Nanobody mutations against a Roizmanbacteria nuclease domain protein

The target is the Phage-Barnase-EndoU-ColicinE5/D-RelE like nuclease 2 domain-containing protein from Candidatus Roizmanbacteria.

Target sequence: MSHQTFKSRSDVPIRLTSERLAHILENHQEMMSYVFELEVIIRDPDYIIEGKQQERISLREYKNYYLVVIYKEDQNTKDGFIITAFKTTNIQYYSRKNILWKKI

Starting nanobody, numbered sequentially rather than by an antibody scheme: DVQLVESGGGSVQAGGSLRLSCAASGRSISDLIPAWFRQAPGKEREFVVAIYEPAGFTSYADSVKGRFTISVDNAKDTVYLQMNSLKPEDTAVYYCAALDFESPTGGVTKYWGLGTQVTVSS

The two are predicted to dock like this:
């Protein structure tokens, strides 16, 4: 398979504009090494937790850090977009949040 | 539809150099984020380097910093990977990849080439 479109677990296409990507990279330079991982974080996260104002926070857990994508989606219009993404070592903060979904 | 075709792989002795090319078609390379990944036998595919020219960001894996250089020729829609001071640990299939966030399908899309073999003998 030579390509994949970024889709949420709900099968909603997720958009990312060049302006938004540049903003993410300006604020989270480390994500340049992980931009190709954004899809798996959205489609196959370890956790999804509740964010502000209908935001979804998808996380993939690694030994000493999370890769995090914050996004919105609307299943009725089949439209979603990435708000931000980053790497964090603050594992305890996210482990205390309200979990909407967890991979078994 | 974007298509990525790698070339330039081969066998070389340790300390040598190779230059890989990745020709993109279907979209201008300036509208993509090109990258190189590699996969050694029995290992997971790993990140090597990516470049986002419009915003001025380039990131290399620590294992290749100072030895590998990515470059882009926008006129030819081609991405290069110059690999110097090659080590046996660099032996892998090298894949060209690209992110397309202006895809007409409405979502971000990843594209992958079929890969080119690089073998570094001691």
């Amino acid at each position: 398979m030579s390509h994949q479109t970024f889709k949420s677990r709900s099968d909603v296409p997720i958009r990312l504009t060049s302006e938004r990507l540049a903003h993410i990279l300006e604020n989270h330079q480390e994500m340049m090494s992980y931009v190709f991982e954004l899809e798996v974080i959205i489609r196959d996260p370890d956790y999804i937790i509740e964010g502000k104002q209908q935001e979804r926070i998808s996380l993939r857990e690694y030994k000493n850090y999370y890769l995090v994508v914050i996004y919105k989606e609307d299943q009725n219009t089949k439209d979603g977009f990435i708000i931000t993404a980053f790497k964090t070592t603050n594992i305890q903060y996210y482990s205390r949040k309200n979990i909407l979904w967890k991979k078994i | 539809d974007v298509q990525l075709v790698e070339s330039g792989g081969g066998s070389v002795q340790a300390g040598g150099s190779l230059r890989l090319s990745c020709a993109a078609s279907g979209r201008s390379i300036s509208d993509l984020i090109p990258a190189w990944f590699r996969q050694a036998p029995g290992k997971e595919r790993e990140f090597v380097v990516a470049i986002y020219e419009p915003a001025g960001f380039t990131s290399y894996a620590d294992s290749v910093k100072g030895r590998f250089t990515i470059s882009v020729d926008n006129a030819k829609d081609t991405v290069y990977l110059q690999m110097n001071s090659l080590k046996p640990e660099d032996t892998a299939v090298y894949y060209c990849a690209a992110l397309d966030f202006e895809s007409p399908t409405g979502g971000v899309t990843k594209y992958w080439g079929l890969g080119t073999q690089v073998t570094v003998s001691s």

All structures and binding effects here are computed, and confirming them would take experiments.

1. What happens on mutating binder valine 108 to threonine? Prediction: The mutation is strongly deleterious. In the parent sequence, Val108 in the CDR3 loop forms backbone hydrogen bonds with target Phe6 and Ile14 and rests against Phe6, Arg15 and Leu16. Threonine is similar in size but more polar, and here it keeps no stable contact as the nanobody shifts.

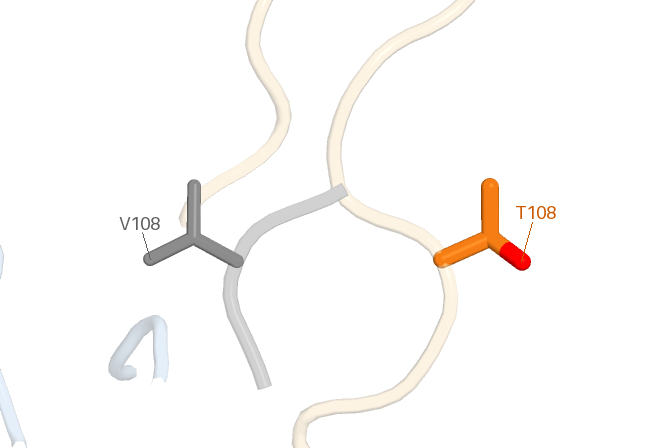
Valine 108 to threonine, with the old binder overlaid on the new pose, the old side chain gray and the new orange; target residues, blue elsewhere, are too distant to draw. Each close-up shows one of several predicted models, with close polar atoms joined by dashes; the text counts only contacts that most of the models share.

2. How does glycine 106 to serine, also in CDR3, fare? Prediction: It is strongly deleterious. Binder Gly106 only grazes target Ile14 and Arg15, whereas Ser106 brushes Gln4 in a shifted pose, and binder Ile33 and Tyr52 lose target Leu21. Glycine may allow a loop shape that other residues adopt less easily.

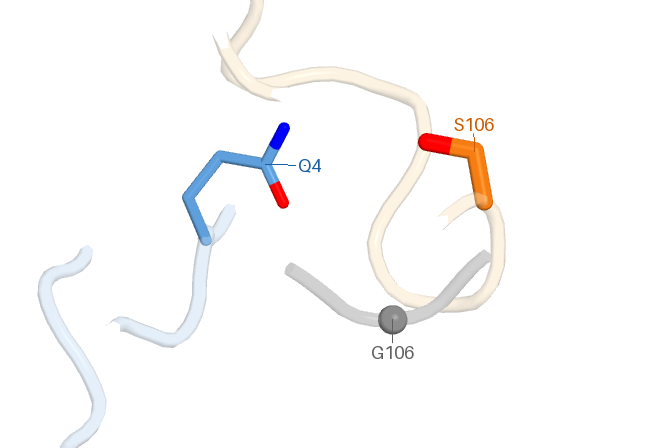
Glycine 106 to serine near target Gln4, with the old binder overlaid on the new pose.

3. What if a design combines tyrosine 52 to glutamate with valine 108 to isoleucine? Prediction: Together they are strongly deleterious. Binder Tyr52, in CDR2, lies against target Leu21 and Met32 in the parent sequence, but the mutant cannot be placed reliably. A charge may suit that nonpolar patch poorly, although this design does not separate the two mutations.

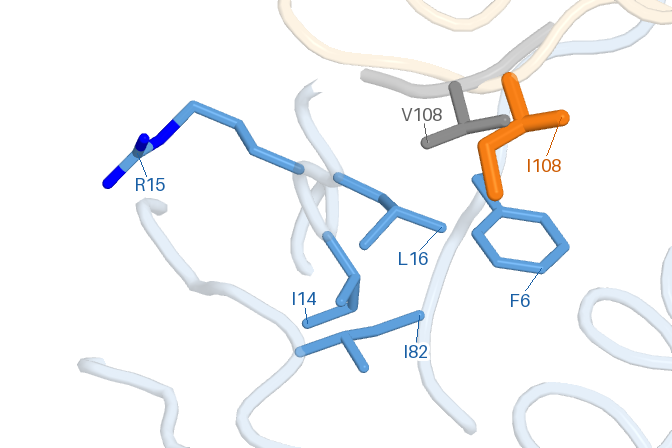
Valine 108 to isoleucine among target Phe6, Ile14, Arg15, Leu16 and Ile82.

4. What does isoleucine 33 to tyrosine do in CDR1? Prediction: The mutation is beneficial, and this design becomes the parent sequence. Binder Ile33 contacts target Leu21, while Tyr33 reaches Met32, Val35 and Phe36 and hydrogen bonds to the Met32 backbone. The ring probably fills this hydrophobic surface better, with its hydroxyl as an anchor. Nearby, binder Tyr52 trades target Met32 for Ala22 and Leu25.

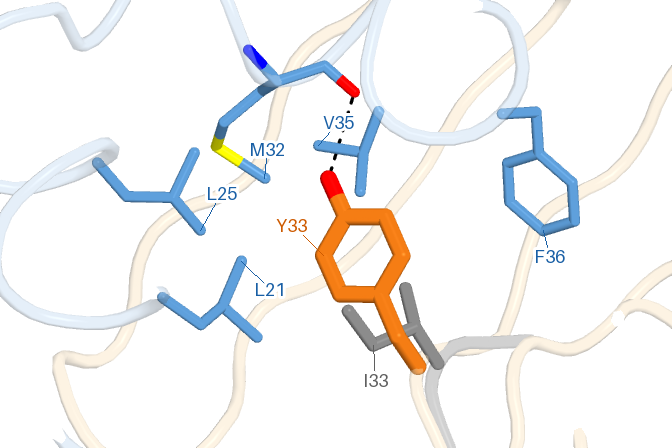
Isoleucine 33 to tyrosine beside target Leu21, Leu25, Met32, Val35 and Phe36.

5. How do alanine 35 to isoleucine and alanine 98 to arginine perform together? Prediction: The effect is strongly deleterious. In CDR1, binder Ile35 meets target Phe36 as alanine does, while Arg98 in CDR3 has no stable target partner. Binder Tyr33 loses target Phe36 and binder Leu99 loses target Phe6, suggesting that added bulk at one or both sites disturbs neighboring contacts.

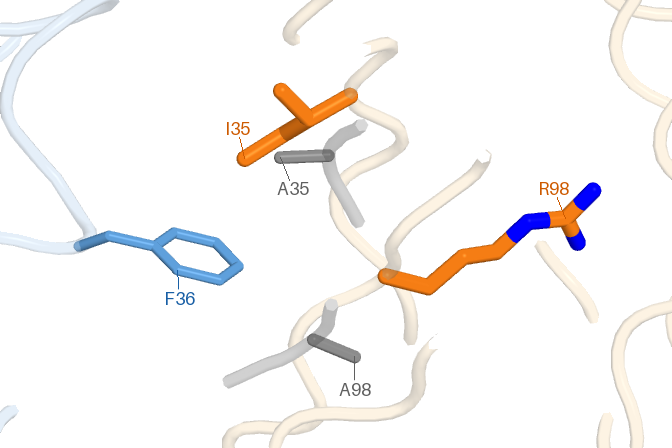
Alanine 35 to isoleucine and alanine 98 to arginine, with target Phe36.

6. What follows from leucine 99 to isoleucine plus threonine 109 to serine in CDR3? Prediction: The pair is neutral, so the parent sequence stays. Binder Ile99 keeps target Phe6 and Phe36 but gives up Val35, and binder Ser109 loses the hydrogen bond to target Thr5. New contacts, such as binder Trp112 against target Phe36, may compensate.

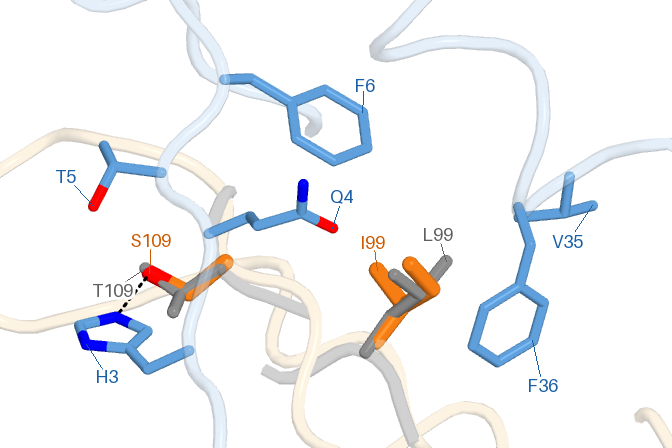
Leucine 99 to isoleucine and threonine 109 to serine, with target His3 through Phe6, Val35 and Phe36.

7. What about threonine 109 to serine alone? Prediction: This is also neutral and is not kept. Binder Thr109 touches target His3 and Thr5 and hydrogen bonds to Thr5; serine stays against His3 and bonds there instead. Either small hydroxyl side chain seems adequate.

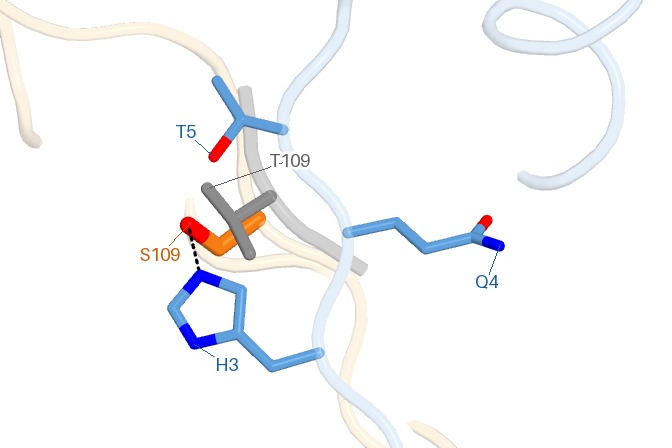
Threonine 109 to serine beside target His3, Gln4 and Thr5.

8. How does CDR3 respond to threonine 105 to aspartate with tyrosine 111 to lysine? Prediction: The combination is deleterious. Binder Asp105 loses threonine's faint contact with target Thr5 and Pro13. Binder Lys111 keeps tyrosine's contact with target His3 and adds a hydrogen bond, but the bond from binder Thr109 to target Thr5 disappears. The contacts do not reveal which mutation is responsible.

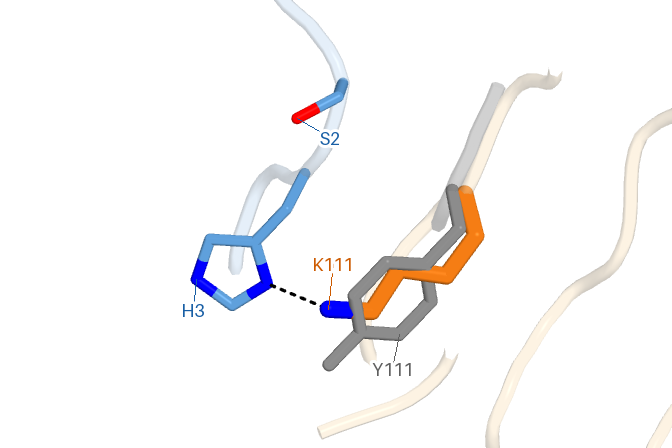
Tyrosine 111 to lysine near target Ser2 and His3.

9. What is the effect of alanine 98 to glycine with leucine 99 to phenylalanine? Prediction: It is strongly deleterious. Binder Gly98 still skims target Phe36, and binder Phe99 adds target Leu16 to leucine's partners. However, the nanobody moves, and binder Val108 loses its backbone bond with target Phe6. The larger ring or the looser backbone may unsettle the loop.

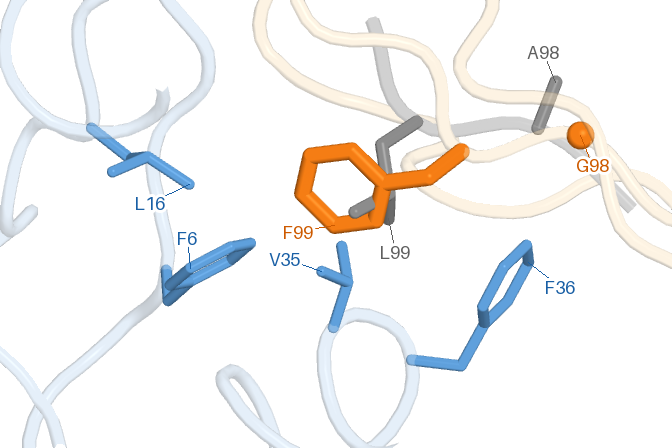
Leucine 99 to phenylalanine and alanine 98 to glycine, with target Phe6, Leu16, Val35 and Phe36.

10. How does a design with proline 104 to threonine and lysine 110 to serine compare? Prediction: The pair is beneficial, and both CDR3 mutations join the parent sequence. Binder position 104 has no stable target contact before or after. Binder Ser110 keeps the backbone bond with target Gln4 and contact with Phe36, but lacks lysine's salt bridge to Glu39. Meanwhile binder Tyr33, Trp112 and Leu114 gain target Leu21, Phe36 and Met1, respectively. A smaller side chain or a freer loop may let the interface settle, though neither mutation can be credited alone.

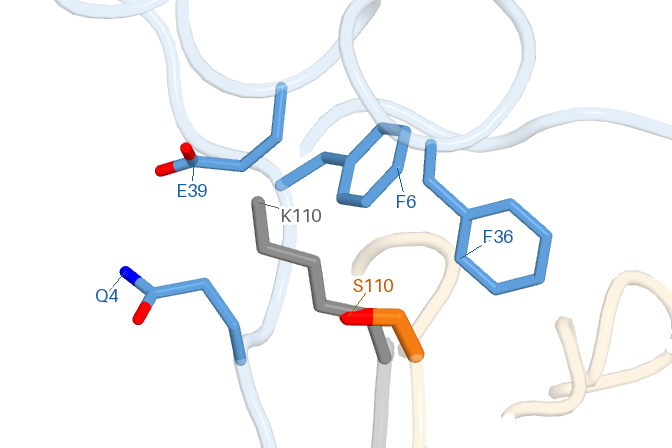
Lysine 110 to serine among target Gln4, Phe6, Phe36 and Glu39.

11. What comes of tyrosine 52 to aspartate with glycine 107 to glutamine? Prediction: These mutations are strongly deleterious. In the parent sequence, binder Tyr52 covers target Leu21, Ala22 and Leu25, and binder Gly107 lies lightly against target residues including Pro13 and Ile14. No dependable complex emerges for the mutant. A charge on the nonpolar helix face or crowding in CDR3 could be the cause.

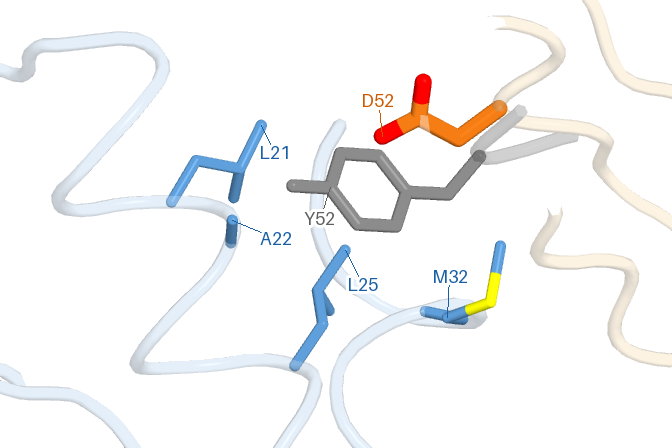
Tyrosine 52 to aspartate with target Leu21, Ala22, Leu25 and Met32.

12. What happens on returning tyrosine 33 to isoleucine? Prediction: The reversal is strongly deleterious. Binder Ile33 retains target Leu21 and Val35 but loses Leu25, Met32, Phe36 and the hydrogen bond to the Met32 backbone. This supports the idea that tyrosine's reach and hydroxyl matter.

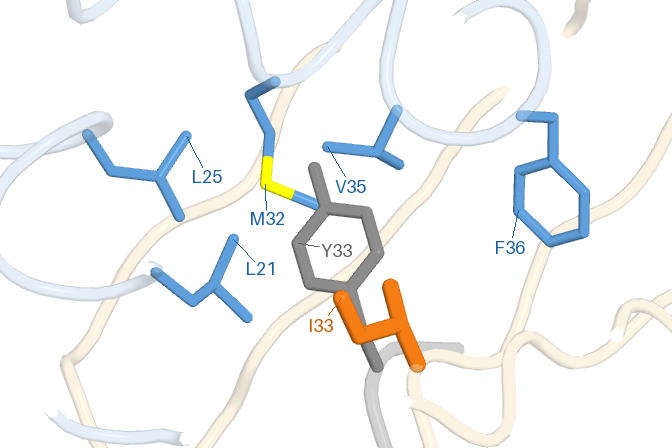
Tyrosine 33 to isoleucine beside target Leu21, Leu25, Met32, Val35 and Phe36.

13. How do glycine 106 to phenylalanine and glycine 107 to aspartate fare? Prediction: Their joint effect is deleterious. Both binder glycines sit lightly against the target; Phe106 finds no lasting partner, while Asp107 leans on target Pro13. Binder Val108 loses its backbone bond with target Ile14, and binder Thr109 its bond to target Thr5. Side chains here may distort the adjoining strand pairing.

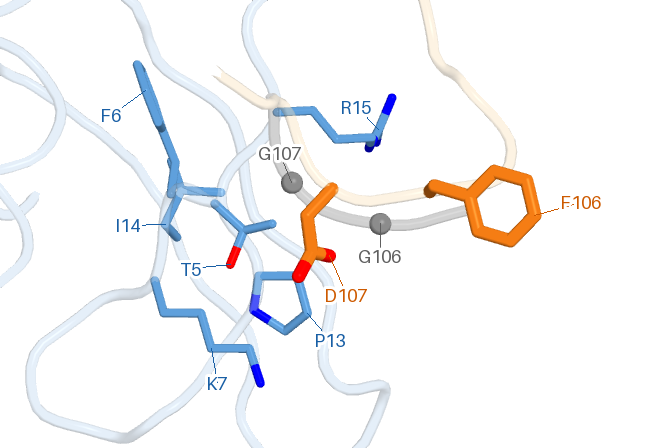
Glycine 106 to phenylalanine and glycine 107 to aspartate, with target Thr5 through Lys7 and Pro13 through Arg15.

14. What does tyrosine 33 to glycine do? Prediction: The change is strongly deleterious. Without a side chain, binder position 33 loses its hydrogen bond and broad hydrophobic contact, merely grazing target Phe36. Binder Tyr52 takes over the bond to the target Met32 backbone, but apparently cannot make up for the missing ring.

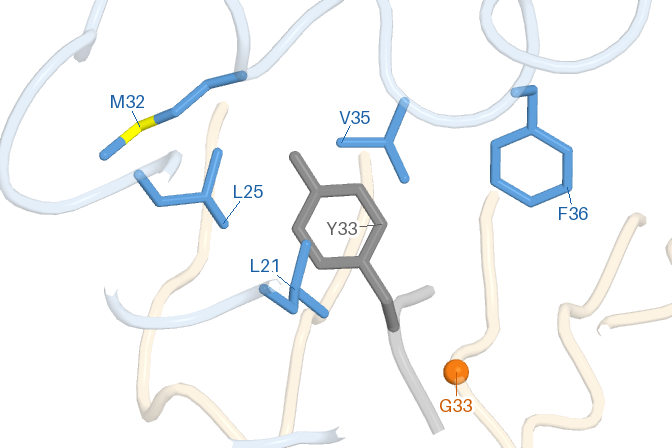
Tyrosine 33 to glycine with target Leu21, Leu25, Met32, Val35 and Phe36.

15. How does valine 108 to isoleucine perform alone? Prediction: It is deleterious. Binder Ile108 preserves valine's backbone bonds and adds packing against target Ile14 and Ile82, yet binder Thr109 loses its hydrogen bond to target Thr5. The extra bulk may nudge the strand, although the contacts do not fully explain the result.

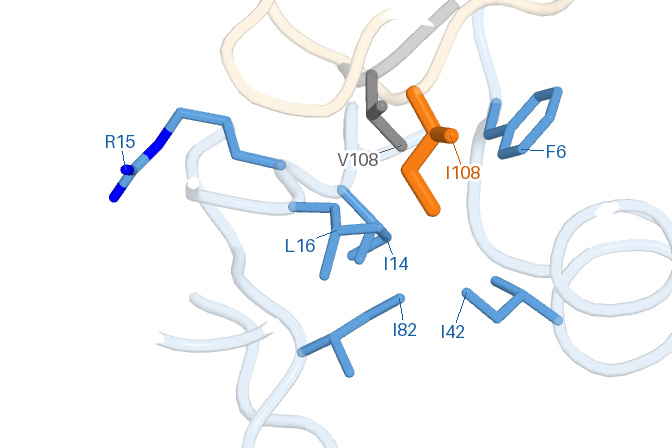
Valine 108 to isoleucine among target Phe6, Ile14, Arg15, Leu16, Ile42 and Ile82.

16. What does valine 108 to threonine do in the current parent sequence? Prediction: Here it is neutral, and valine stays. Binder Thr108 keeps valine's contacts and adds a hydrogen bond to the target Leu16 backbone, which may offset the cost of burying a hydroxyl. The contrast with design 1 suggests that the mutations adopted since then steady the pose enough to tolerate threonine.

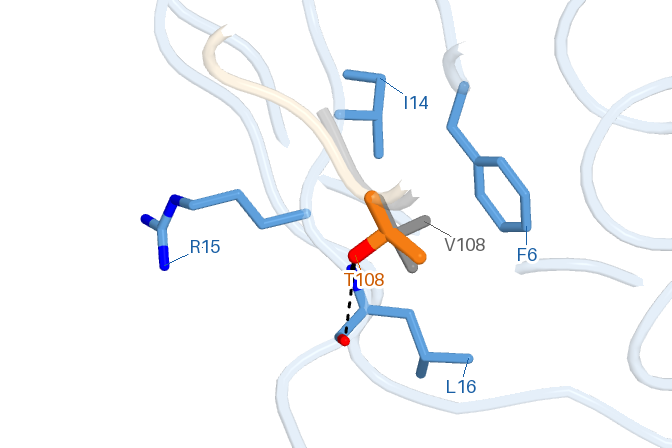
Valine 108 to threonine beside target Phe6, Ile14, Arg15 and Leu16.

17. What if tyrosine 33 to leucine accompanies threonine 109 to tyrosine? Prediction: The result is strongly deleterious. Binder Leu33 only brushes target Leu25 and Phe36 and cannot supply tyrosine's hydrogen bond. Binder Tyr109 exchanges target His3 and Thr5 for Gln4, and the nanobody changes position. The other replacements of Tyr33 make leucine a plausible cause, but both mutations may contribute.

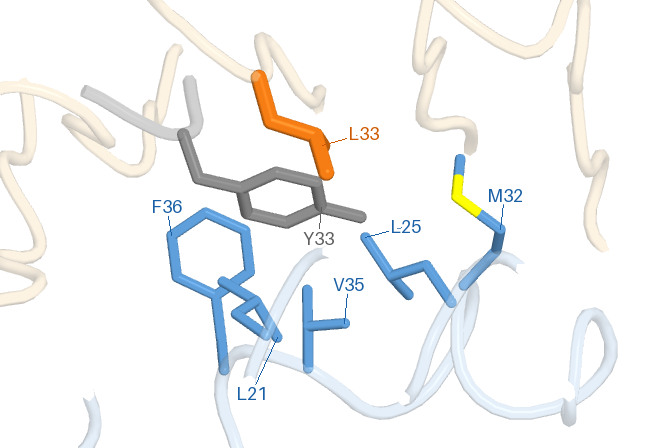
Tyrosine 33 to leucine near target Leu21, Leu25, Met32, Val35 and Phe36.

18. How does tyrosine 33 to arginine compare? Prediction: It is strongly deleterious. The mutant has no reliable placement, so its contacts are unknown. Arginine is long and can donate hydrogen bonds, but its charge probably fits poorly among the nonpolar target residues surrounding binder Tyr33.

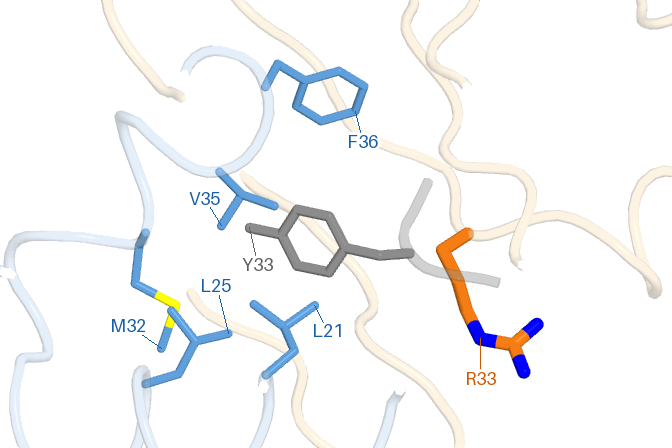
Tyrosine 33 to arginine with target Leu21, Leu25, Met32, Val35 and Phe36.

19. What is the effect of valine 108 to proline? Prediction: The mutation is deleterious. Binder Pro108 still rests against target Phe6, Arg15 and Leu16 and keeps the backbone bond with Phe6, but loses the one with Ile14. Proline has no backbone amide hydrogen to donate, which likely explains the incomplete pairing.

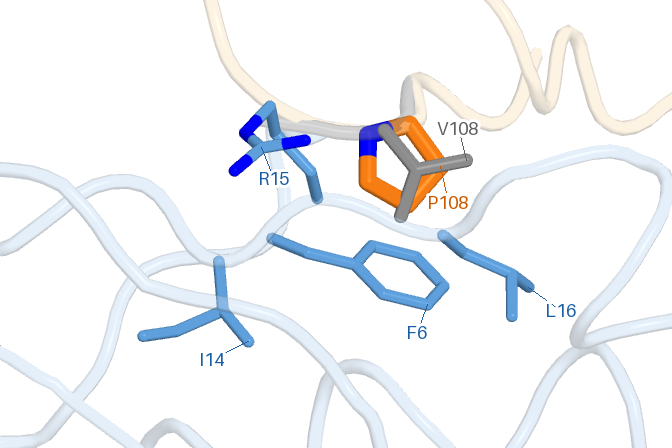
Valine 108 to proline beside target Phe6, Ile14, Arg15 and Leu16.

The best overall is design 10, which carries isoleucine 33 to tyrosine, proline 104 to threonine and lysine 110 to serine. Together these mutations are predicted to be strongly beneficial relative to the starting nanobody, and the interface is modelled with confidence.

Final sequence: DVQLVESGGGSVQAGGSLRLSCAASGRSISDLYPAWFRQAPGKEREFVVAIYEPAGFTSYADSVKGRFTISVDNAKDTVYLQMNSLKPEDTAVYYCAALDFESTTGGVTSYWGLGTQVTVSS

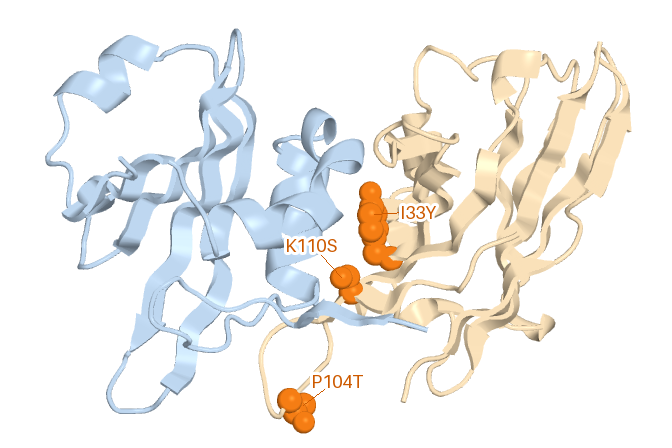
The whole final complex, with the target pale blue, the binder pale orange and side chains that differ from the start as orange spheres.

The predictions favor a binder that covers the target's hydrophobic helical surface and pairs with its strands. On the helices, tyrosine is the best residue tried at binder position 33, spanning target Leu21, Leu25, Met32, Val35 and Phe36 and bonding to the Met32 backbone. Binder aromatics Tyr52, Phe57 and Phe101 extend this cover, while binder Ala35, Phe37, Ala97, Leu99 and Trp112 surround target Phe36.

Along the strands, the modelled interface uses backbone bonds from binder Val108 to target Phe6 and Ile14, from binder Ser110 to target Gln4, and from binder Trp112 to target Ser2. Binder position 108 favors compact, branched valine, with threonine tolerated only in the improved sequence. Position 109 accepts threonine or serine, and Ser110 with Thr104 is preferred as a pair even at the cost of a salt bridge.

The predictions argue against replacing binder Tyr33 or Gly106, and against isoleucine or proline at 108. Acidic residues at 52, side chains at 107 and extra bulk at 35, 98 or 99 also look unfavorable, though that evidence comes only from paired mutations.